A protein surface made largely of helices, with oily and aromatic side chains bordered by charged ones, poses a problem of fit: a binder must cover the nonpolar part without crowding it or stranding polar groups away from water. The target here is a PadR-like transcriptional regulator from Acidilobus, and the binder is a 71-residue miniprotein. All structures and outcomes that follow are computed, and none has been tested in the laboratory.

Target sequence: MLDMKGGLLRGLATFMILAELAERPKCGYEIGKDISQKVGGKLPPGYVYVMLSMLEKKGLVESSPIGERKKEYRITEKGIDFLIEHEQHIDKVIALLREVEGVARSLRYSRLQKSGGLREGEPSQS

Starting binder: SEMEFKIWFVLGFLAGAAMEVKDERLKRKILRLLEKLEDLMGNPEEFMKLAKRIYKEIYGEDASDEDLYPF

The two are predicted to dock like this:
């Protein structure tokens, strides 16, 4: 069962941050903003920076100064290899979520059929 | 490996949960424990032991394996 306290999104943060940086280098604010827009919510303050610190320590990302007190982060070759290696594990998570989506879609169509009153009783009769 | 994926999942989960802790002294303690947890990523058995301890520090209750990794 998925963790209802947002645990799924927290658990995938590593992969989401790397994916954002594979698109192009970004500062931490941009990373947090882009992820928040995709997931439809806000990440806890400082969360992206904590994860970036861990990723940098493990060599999956690196940073360089831009302007005054701002860092630009970029994915490293090791980070790219990490994403490629784990693509199949990410695909498994996606497949499970698609099964849930399919159930929701089926229930939605069932509700629409009842509201419309026609699909189960032959359209031509109406 | 799938174990490596699981370990990064658990690390991200606990880091995110830690960021929501309101007690600043507890939050700092948990963040220091997370640094130790990061150092254990190459040792899955010890990693999961510490991960469950950190979960207990945050939530006040014991973690099942599924609480940390629902897949």
């Amino acid at each position: 069962m998925l963790d209802m306290k947002g645990g799924l999104l927290r658990g995938l943060a590593t992969f989401m941050i790397l994916a954002e940086l594979a698109e192009r280098p970004k500062c931490g604010y941009e990373i947090g903003k882009d992820i928040s827009q995709k997931v439809g919510g806000k990440l806890p303050p400082g969360y992206v920076y904590v994860m970036l610190s861990m990723l940098e320590k493990k060599g999956l990302v690196e940073s360089s100064p831009i302007g005054e007190r701002k860092k630009e982060y970029r994915i490293t070759e090791k980070g790219i290899d990490f994403l490629i290696e784990h693509e199949q594990h990410i695909d498994k998570v996606i497949a499970l979520l698609r099964e849930v989506e399919g159930v929701a879609r089926s229930l939605r169509y069932s509700r629409l059929q009842k509201s419309g009153g026609l699909r189960e009783g032959e359209p031509s009769q109406s | 490996s799938e174990m490596e994926f699981k370990i990064w999942f658990v690390l991200g989960f606990l880091a995110g949960a830690a960021m929501e802790v309101k007690d600043e002294r507890l939050k700092r303690k948990i963040l220091r424990l997370l640094e130790k947890l990061e150092d254990l990523m190459g040792n899955p058995e010890e990693f999961m032991k510490l991960a469950k301890r950190i979960y207990k520090e945050i939530y006040g209750e014991d973690a099942s394996d599924e609480d940390l990794y629902p897949f």

The binder meets the target mainly through its first helix. Each variant carries swaps in the binder and is compared with the incumbent, the best design up to that point.

The first variant combines p.Ser1Phe and p.Phe5Tyr. Ser1 makes a backbone hydrogen bond to target Glu85, while Phe5 lies against the target's Phe15, His86, His89, Ile90 and Val93. Predicted binding is reduced. The variant cannot be placed reliably on the target, so there are no new contacts to read, and neither swap can be singled out.

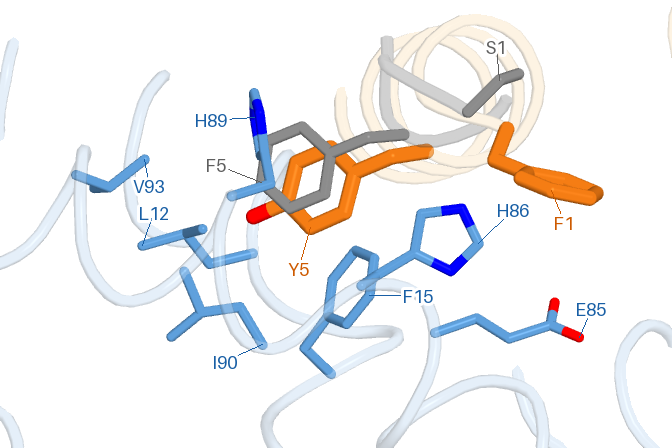
Swaps p.Ser1Phe and p.Phe5Tyr near target Phe15, Glu85, His86 and His89, with old side chains gray, new ones orange and target residues blue. Only one of the repeated predictions is pictured each time, with dashes for its possible hydrogen bonds; the discussion ignores those that don't recur across predictions.

Next come p.Leu11Asn and p.Ala17Ser. Leu11 rests on target Met54, and Ala17 grazes target Arg10. The prediction is essentially unchanged. Both new residues keep those contacts, though binder Glu4 loses target Phe82. Since a polar amide can stand in for it, Leu11 probably contributes little.

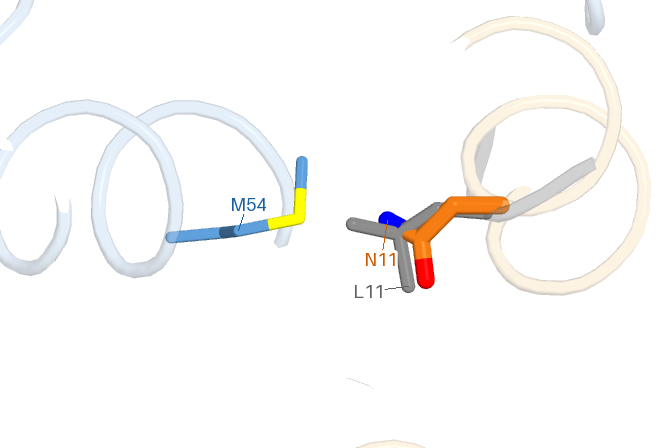
Swap p.Leu11Asn beside target Met54.

Another pair is p.Phe9Ser with p.Ala15Gln. Phe9 covers target Leu8, Gly11 and Leu12, and Ala15 brushes target Tyr47, Val50 and Met51. This variant ranks worse, and its placement is uncertain. Losing a ring from a nonpolar patch could be responsible, as could lengthening the side chain at 15.

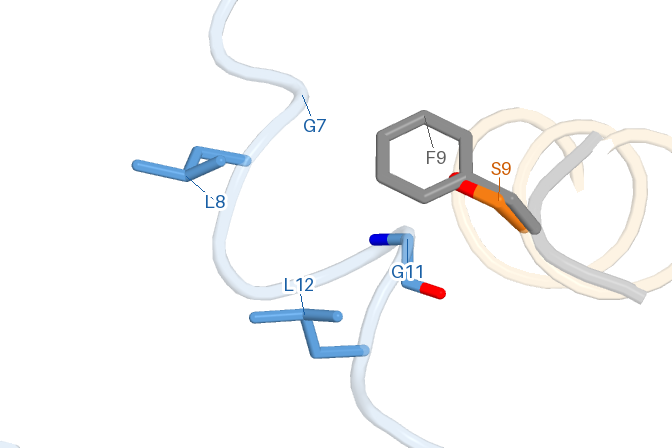
Swap p.Phe9Ser with target Leu8, Gly11 and Leu12.

The swap p.Glu4Gln neutralizes a residue that touches target Phe82 and hydrogen-bonds to target His86, but sits near the like charge of target Glu85. It ranks about level with the incumbent. Gln4 only skims Glu85 and His86, so relief from repulsion may be offset by lost contacts.

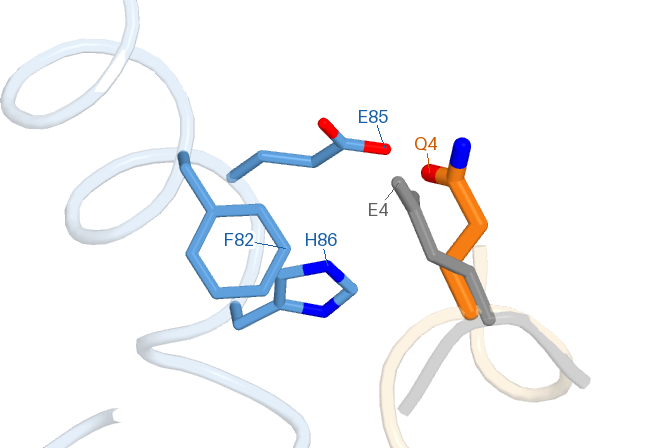
Swap p.Glu4Gln among target Phe82, Glu85 and His86.

With p.Phe13Tyr, a hydroxyl is added to a ring that leans on target Gly7 and Arg10. Predicted binding is improved, and this becomes the incumbent. Tyr13 touches the same residues, so the contacts do not explain the gain.

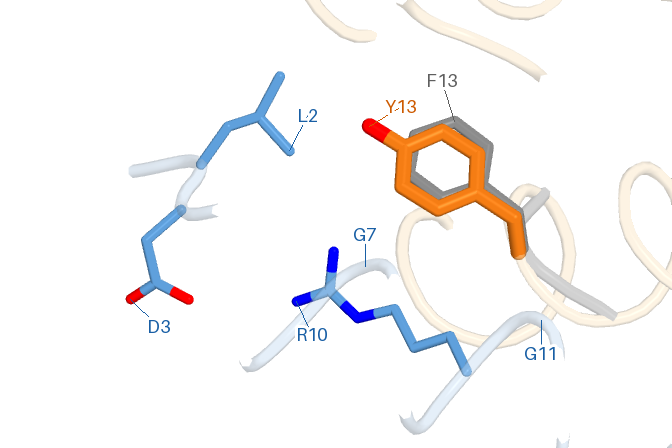
Swap p.Phe13Tyr beside target Gly7 and Arg10.

The swap p.Trp8Phe shrinks a ring lodged among target Thr14, Leu55, Lys58, Leu60 and Phe82. The ranking hardly moves, and Trp8 stays. Phe8 gives up Leu55 and Lys58 but reaches Met54, while binder Met41 picks up Lys58, which looks like an even trade.

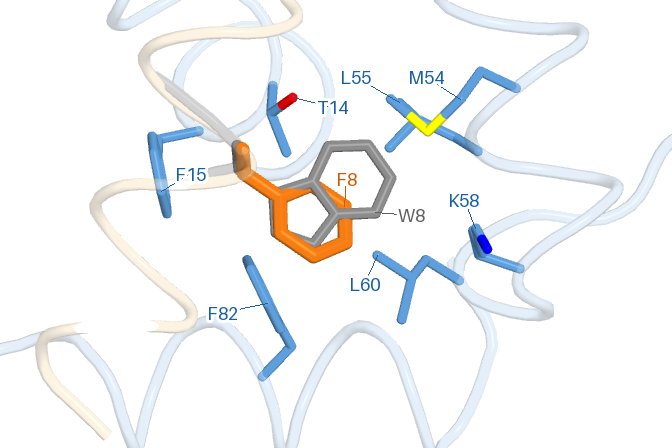
Swap p.Trp8Phe among target Thr14, Met54, Leu55, Lys58, Leu60 and Phe82.

In the next variant, p.Phe9Asn replaces the ring over target Leu8, Gly11 and Leu12, and p.Gly16Leu adds a side chain where glycine lightly meets target Arg10, Pro44 and Tyr47. It comes out far behind in the prediction, without a dependable binding position. An amide on an oily patch and crowding at 16 are both plausible causes.

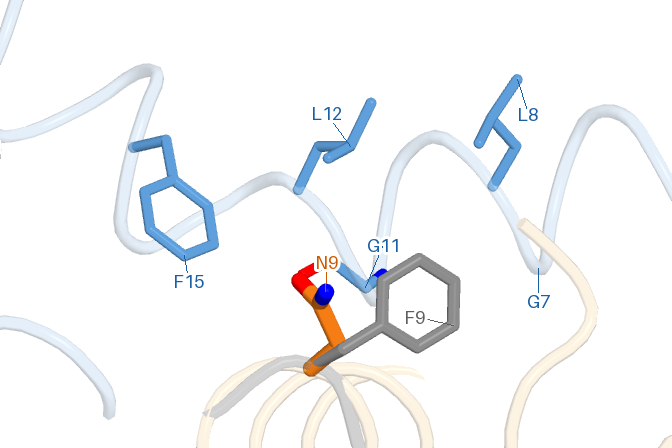
Swap p.Phe9Asn near target Leu8, Gly11 and Leu12, with the variant laid onto the earlier design's pose.

Now p.Trp8Phe is paired with p.Leu11Phe. Trp8 occupies the pocket around target Thr14, Leu60 and Phe82, and Leu11 touches target Met54. Predicted binding is greatly improved, and both swaps carry forward. Phe8 sits much as it did alone, while Phe11 spans target Met51 and Met54. Binder Met19 gains target Val50, and binder Met41 gains Met54 and Lys58. Because p.Trp8Phe alone was neutral, the gain points to Phe11, whose flat ring should suit flexible methionines. Whether it needs Phe8 beside it is untested.

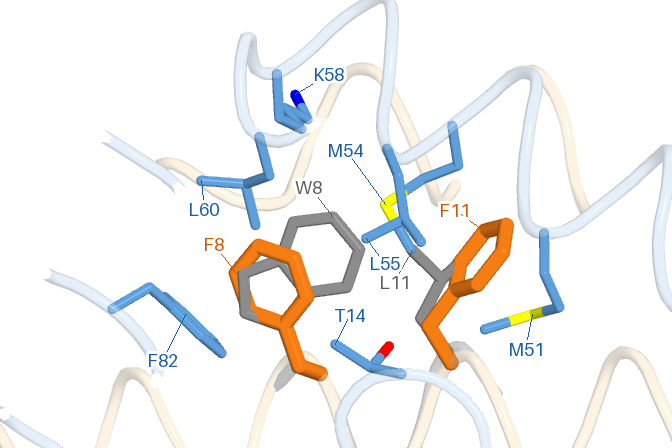
Swaps p.Trp8Phe and p.Leu11Phe with target Thr14, Met51, Met54, Leu60 and Phe82.

The swap p.Phe9Trp enlarges the ring over target Leu8, Gly11 and Leu12. It comes out ahead in the prediction and becomes the incumbent. Trp9 keeps those partners and extends to target Val93. Elsewhere, binder Glu38 gains contact with target Lys57, and binder Phe71 loses target Leu8. Target Gly11 has no side chain, which probably leaves room for the broad indole to bury more nonpolar surface.

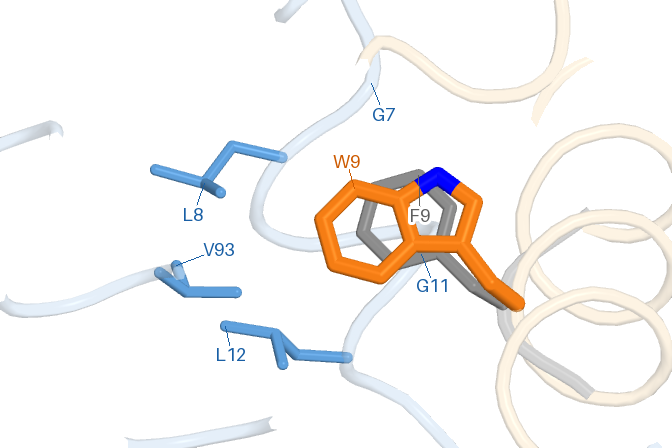
Swap p.Phe9Trp over target Leu8, Gly11, Leu12 and Val93.

Then p.Phe5Tyr is tried alone, on a ring now touching target Phe15, His86 and His89. The variant ranks worse. Tyr5 keeps these contacts and adds target Ile90, but its hydroxyl may be shielded from water without finding a hydrogen-bond partner. Touching more is not necessarily fitting better.

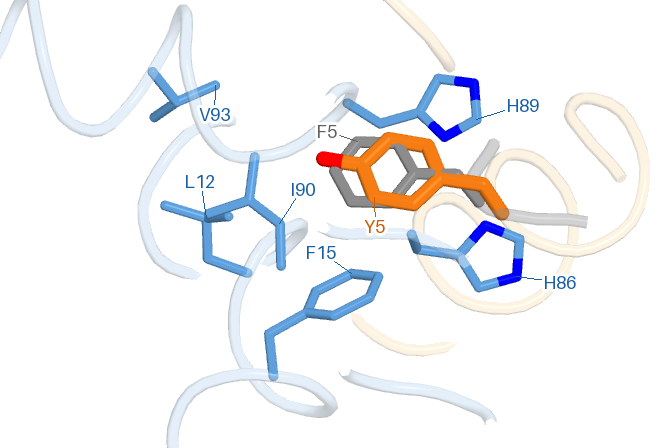
Swap p.Phe5Tyr among target Phe15, His86, His89 and Ile90.

With p.Trp9Thr, a short side chain replaces the indole spanning target Leu8, Gly11, Leu12 and Val93. Predicted binding is reduced. Thr9 reaches only Gly11, and binder Phe71 trades target Leu96 for Leu8. Threonine seems too small to cover this patch.

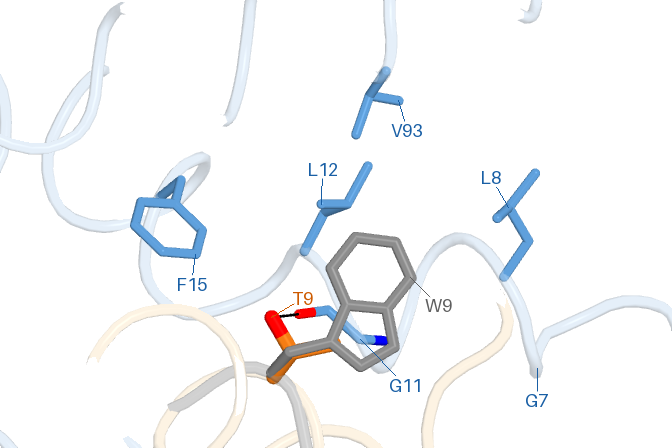
Swap p.Trp9Thr with target Leu8, Gly11, Leu12 and Val93.

The swap p.Tyr13Met removes the ring lying against target Gly7 and Arg10. The prediction stays about the same, and Tyr13 is retained. Met13 makes only glancing contact with target Arg10 and Gly11. Evidently neither ring nor hydroxyl is essential, and the contacts leave tyrosine's edge over phenylalanine unexplained.

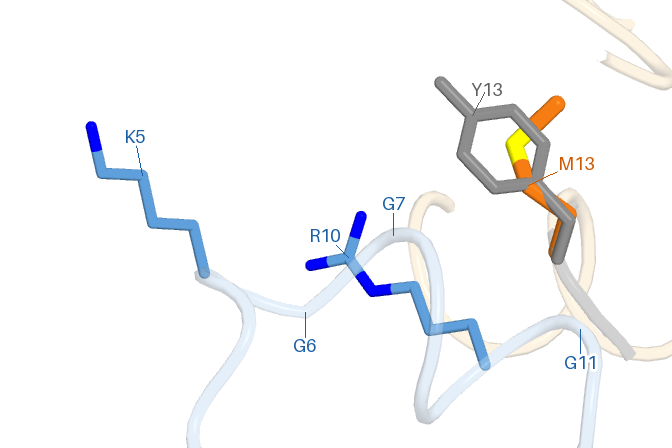
Swap p.Tyr13Met near target Gly7, Arg10 and Gly11.

Next, p.Glu20Lys accompanies p.Tyr59Ile. Glu20 is loosely in touch with target Met1, Leu2 and Arg10, and Tyr59 grazes that same arginine. The pair comes out behind in the prediction. Lys20 still brushes Arg10, Ile59 has no lasting target contact, and binder Trp9 loses target Val93. A positive charge near arginine may be unfavorable, though the swaps cannot be separated.

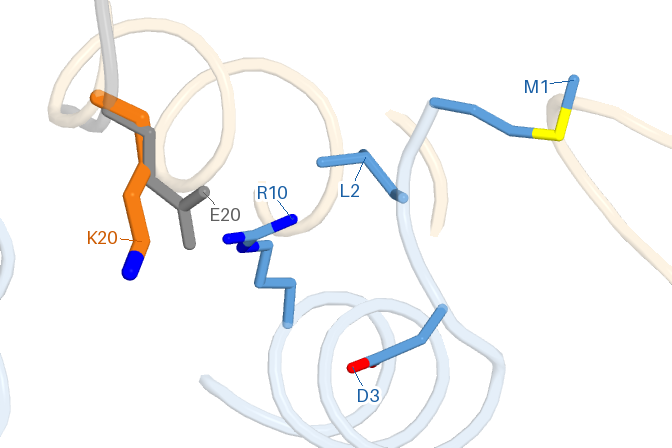
Swap p.Glu20Lys near target Met1, Leu2 and Arg10.

The swap p.Ala15Asp puts a carboxylate where a methyl group meets target Tyr47. Predicted binding is sharply reduced. Asp15 presses against target Tyr47, Val50 and Met51, and binder Glu38 loses contact with target Lys57. The likely cost is stripping water from a charge in a tight, nonpolar space.

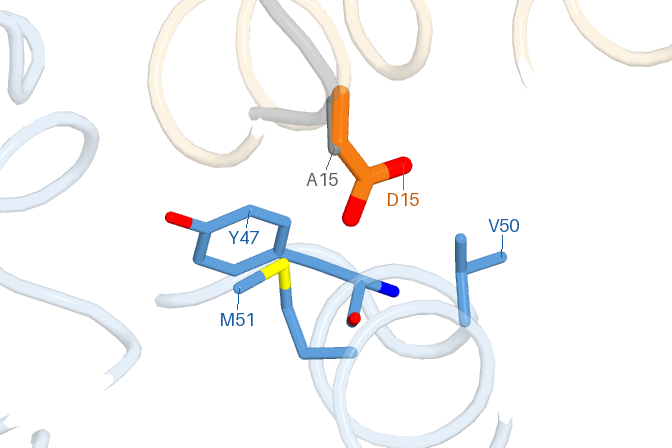
Swap p.Ala15Asp against target Tyr47, Val50 and Met51.

Another variant joins p.Glu4Pro and p.Leu31Gln. Glu4 touches target Phe82 and hydrogen-bonds to target His86, while Leu31, on the second helix, just reaches target Val50. It ranks worse. Pro4 loses the hydrogen bond and only skims its neighbors, Gln31 makes no steady target contact, and binder Glu38 loses target Lys57. Proline might disturb the first helix, or glutamine might loosen the binder's own packing.

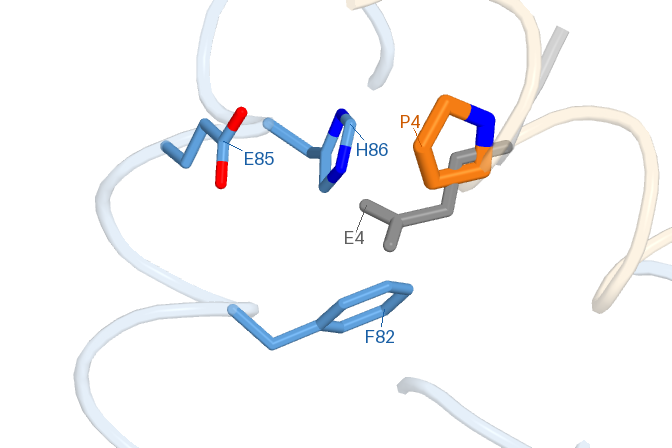
Swap p.Glu4Pro near target Phe82, Glu85 and His86.

With p.Gly12Asn, a side chain appears on a residue whose backbone hydrogen-bonds to target Tyr47. The variant falls far behind in the prediction. Asn12 keeps that bond, adds hydrogen bonds to target Thr14 and the backbone of target Gly11, and touches target Gly11, Ala13 and Met51. Meanwhile binder Phe8, Trp9 and Glu38 lose target Lys58, Val93 and Lys57, respectively. The side chain probably acts as a wedge, costing more than its hydrogen bonds repay.

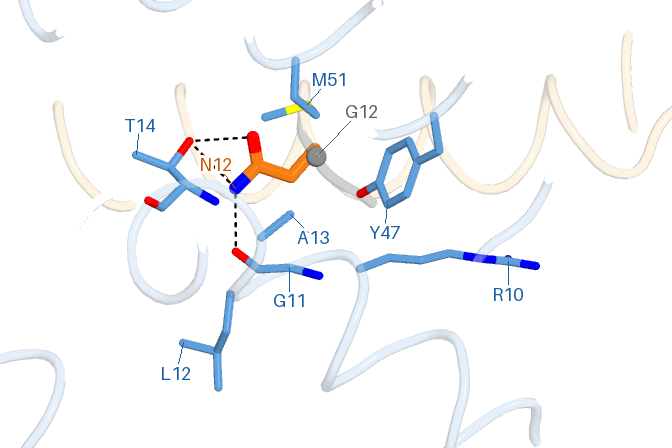
Swap p.Gly12Asn among target Gly11, Ala13, Thr14, Tyr47 and Met51.

The swaps p.Trp9Leu and p.Ala15Leu alter the indole over target Leu8, Gly11, Leu12 and Val93 and the methyl against target Tyr47. This combination ranks far worse. Leu9 gains target Phe15 but loses Leu8 and Val93, which binder Phe71 and Phe5 pick up. Leu15 meets target Tyr47, Val50 and Met51, and the binder loses contacts with target Lys57 and Lys58. Too little bulk at 9, too much at 15, or both could explain it.

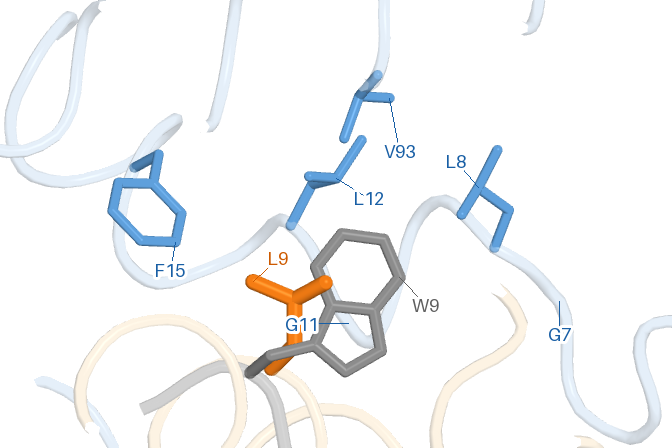
Swap p.Trp9Leu with target Leu8, Gly11, Leu12, Phe15 and Val93.

The swap p.Tyr59Gln changes a third-helix residue that lightly contacts target Arg10. Predicted binding is about unchanged, so the incumbent stands. Gln59 stays clear of the target, suggesting that this contact matters little.

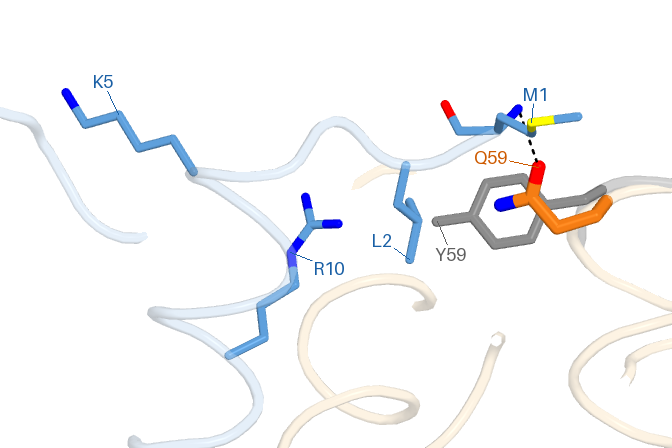
Swap p.Tyr59Gln near target Met1, Leu2, Lys5 and Arg10.

The best design overall carries p.Trp8Phe, p.Phe9Trp, p.Leu11Phe and p.Phe13Tyr. It ranks far better than the start, and its interface is predicted with confidence.

Final binder: SEMEFKIFWVFGYLAGAAMEVKDERLKRKILRLLEKLEDLMGNPEEFMKLAKRIYKEIYGEDASDEDLYPF

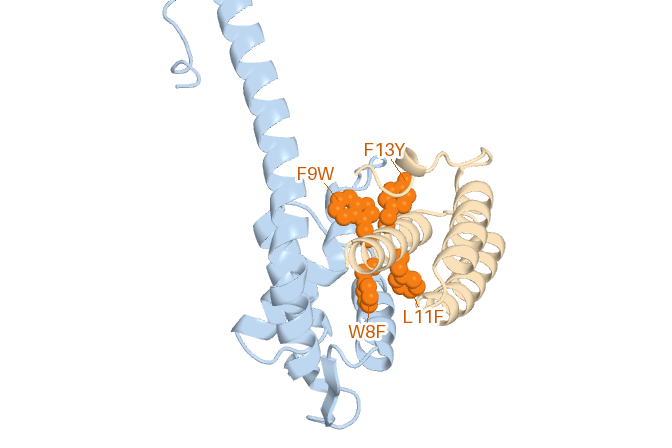
The final complex, with the target pale blue, the binder pale orange and side chains that differ from the start as orange spheres.

For this target, the predictions favor a helix bearing aromatic side chains around a few very small residues. Binder position 9 does best with tryptophan over target Leu8, Gly11, Leu12 and Val93, and position 11 with phenylalanine against target Val50, Met51 and Met54, as tested alongside Phe8. Position 8 accepts either phenylalanine or tryptophan near target Thr14, Leu60 and Phe82, while position 5 prefers phenylalanine to tyrosine by target Phe15, His86 and His89. Beside target Tyr47, the predictions favor keeping Gly12 and Ala15. The edges are more forgiving: tyrosine or methionine serves at 13, glutamate or glutamine at 4, and tyrosine or glutamine at 59. The changes to avoid are a small or polar residue at 9, a buried charge or probably extra bulk at 15, and a side chain at 12, even one that offers new hydrogen bonds.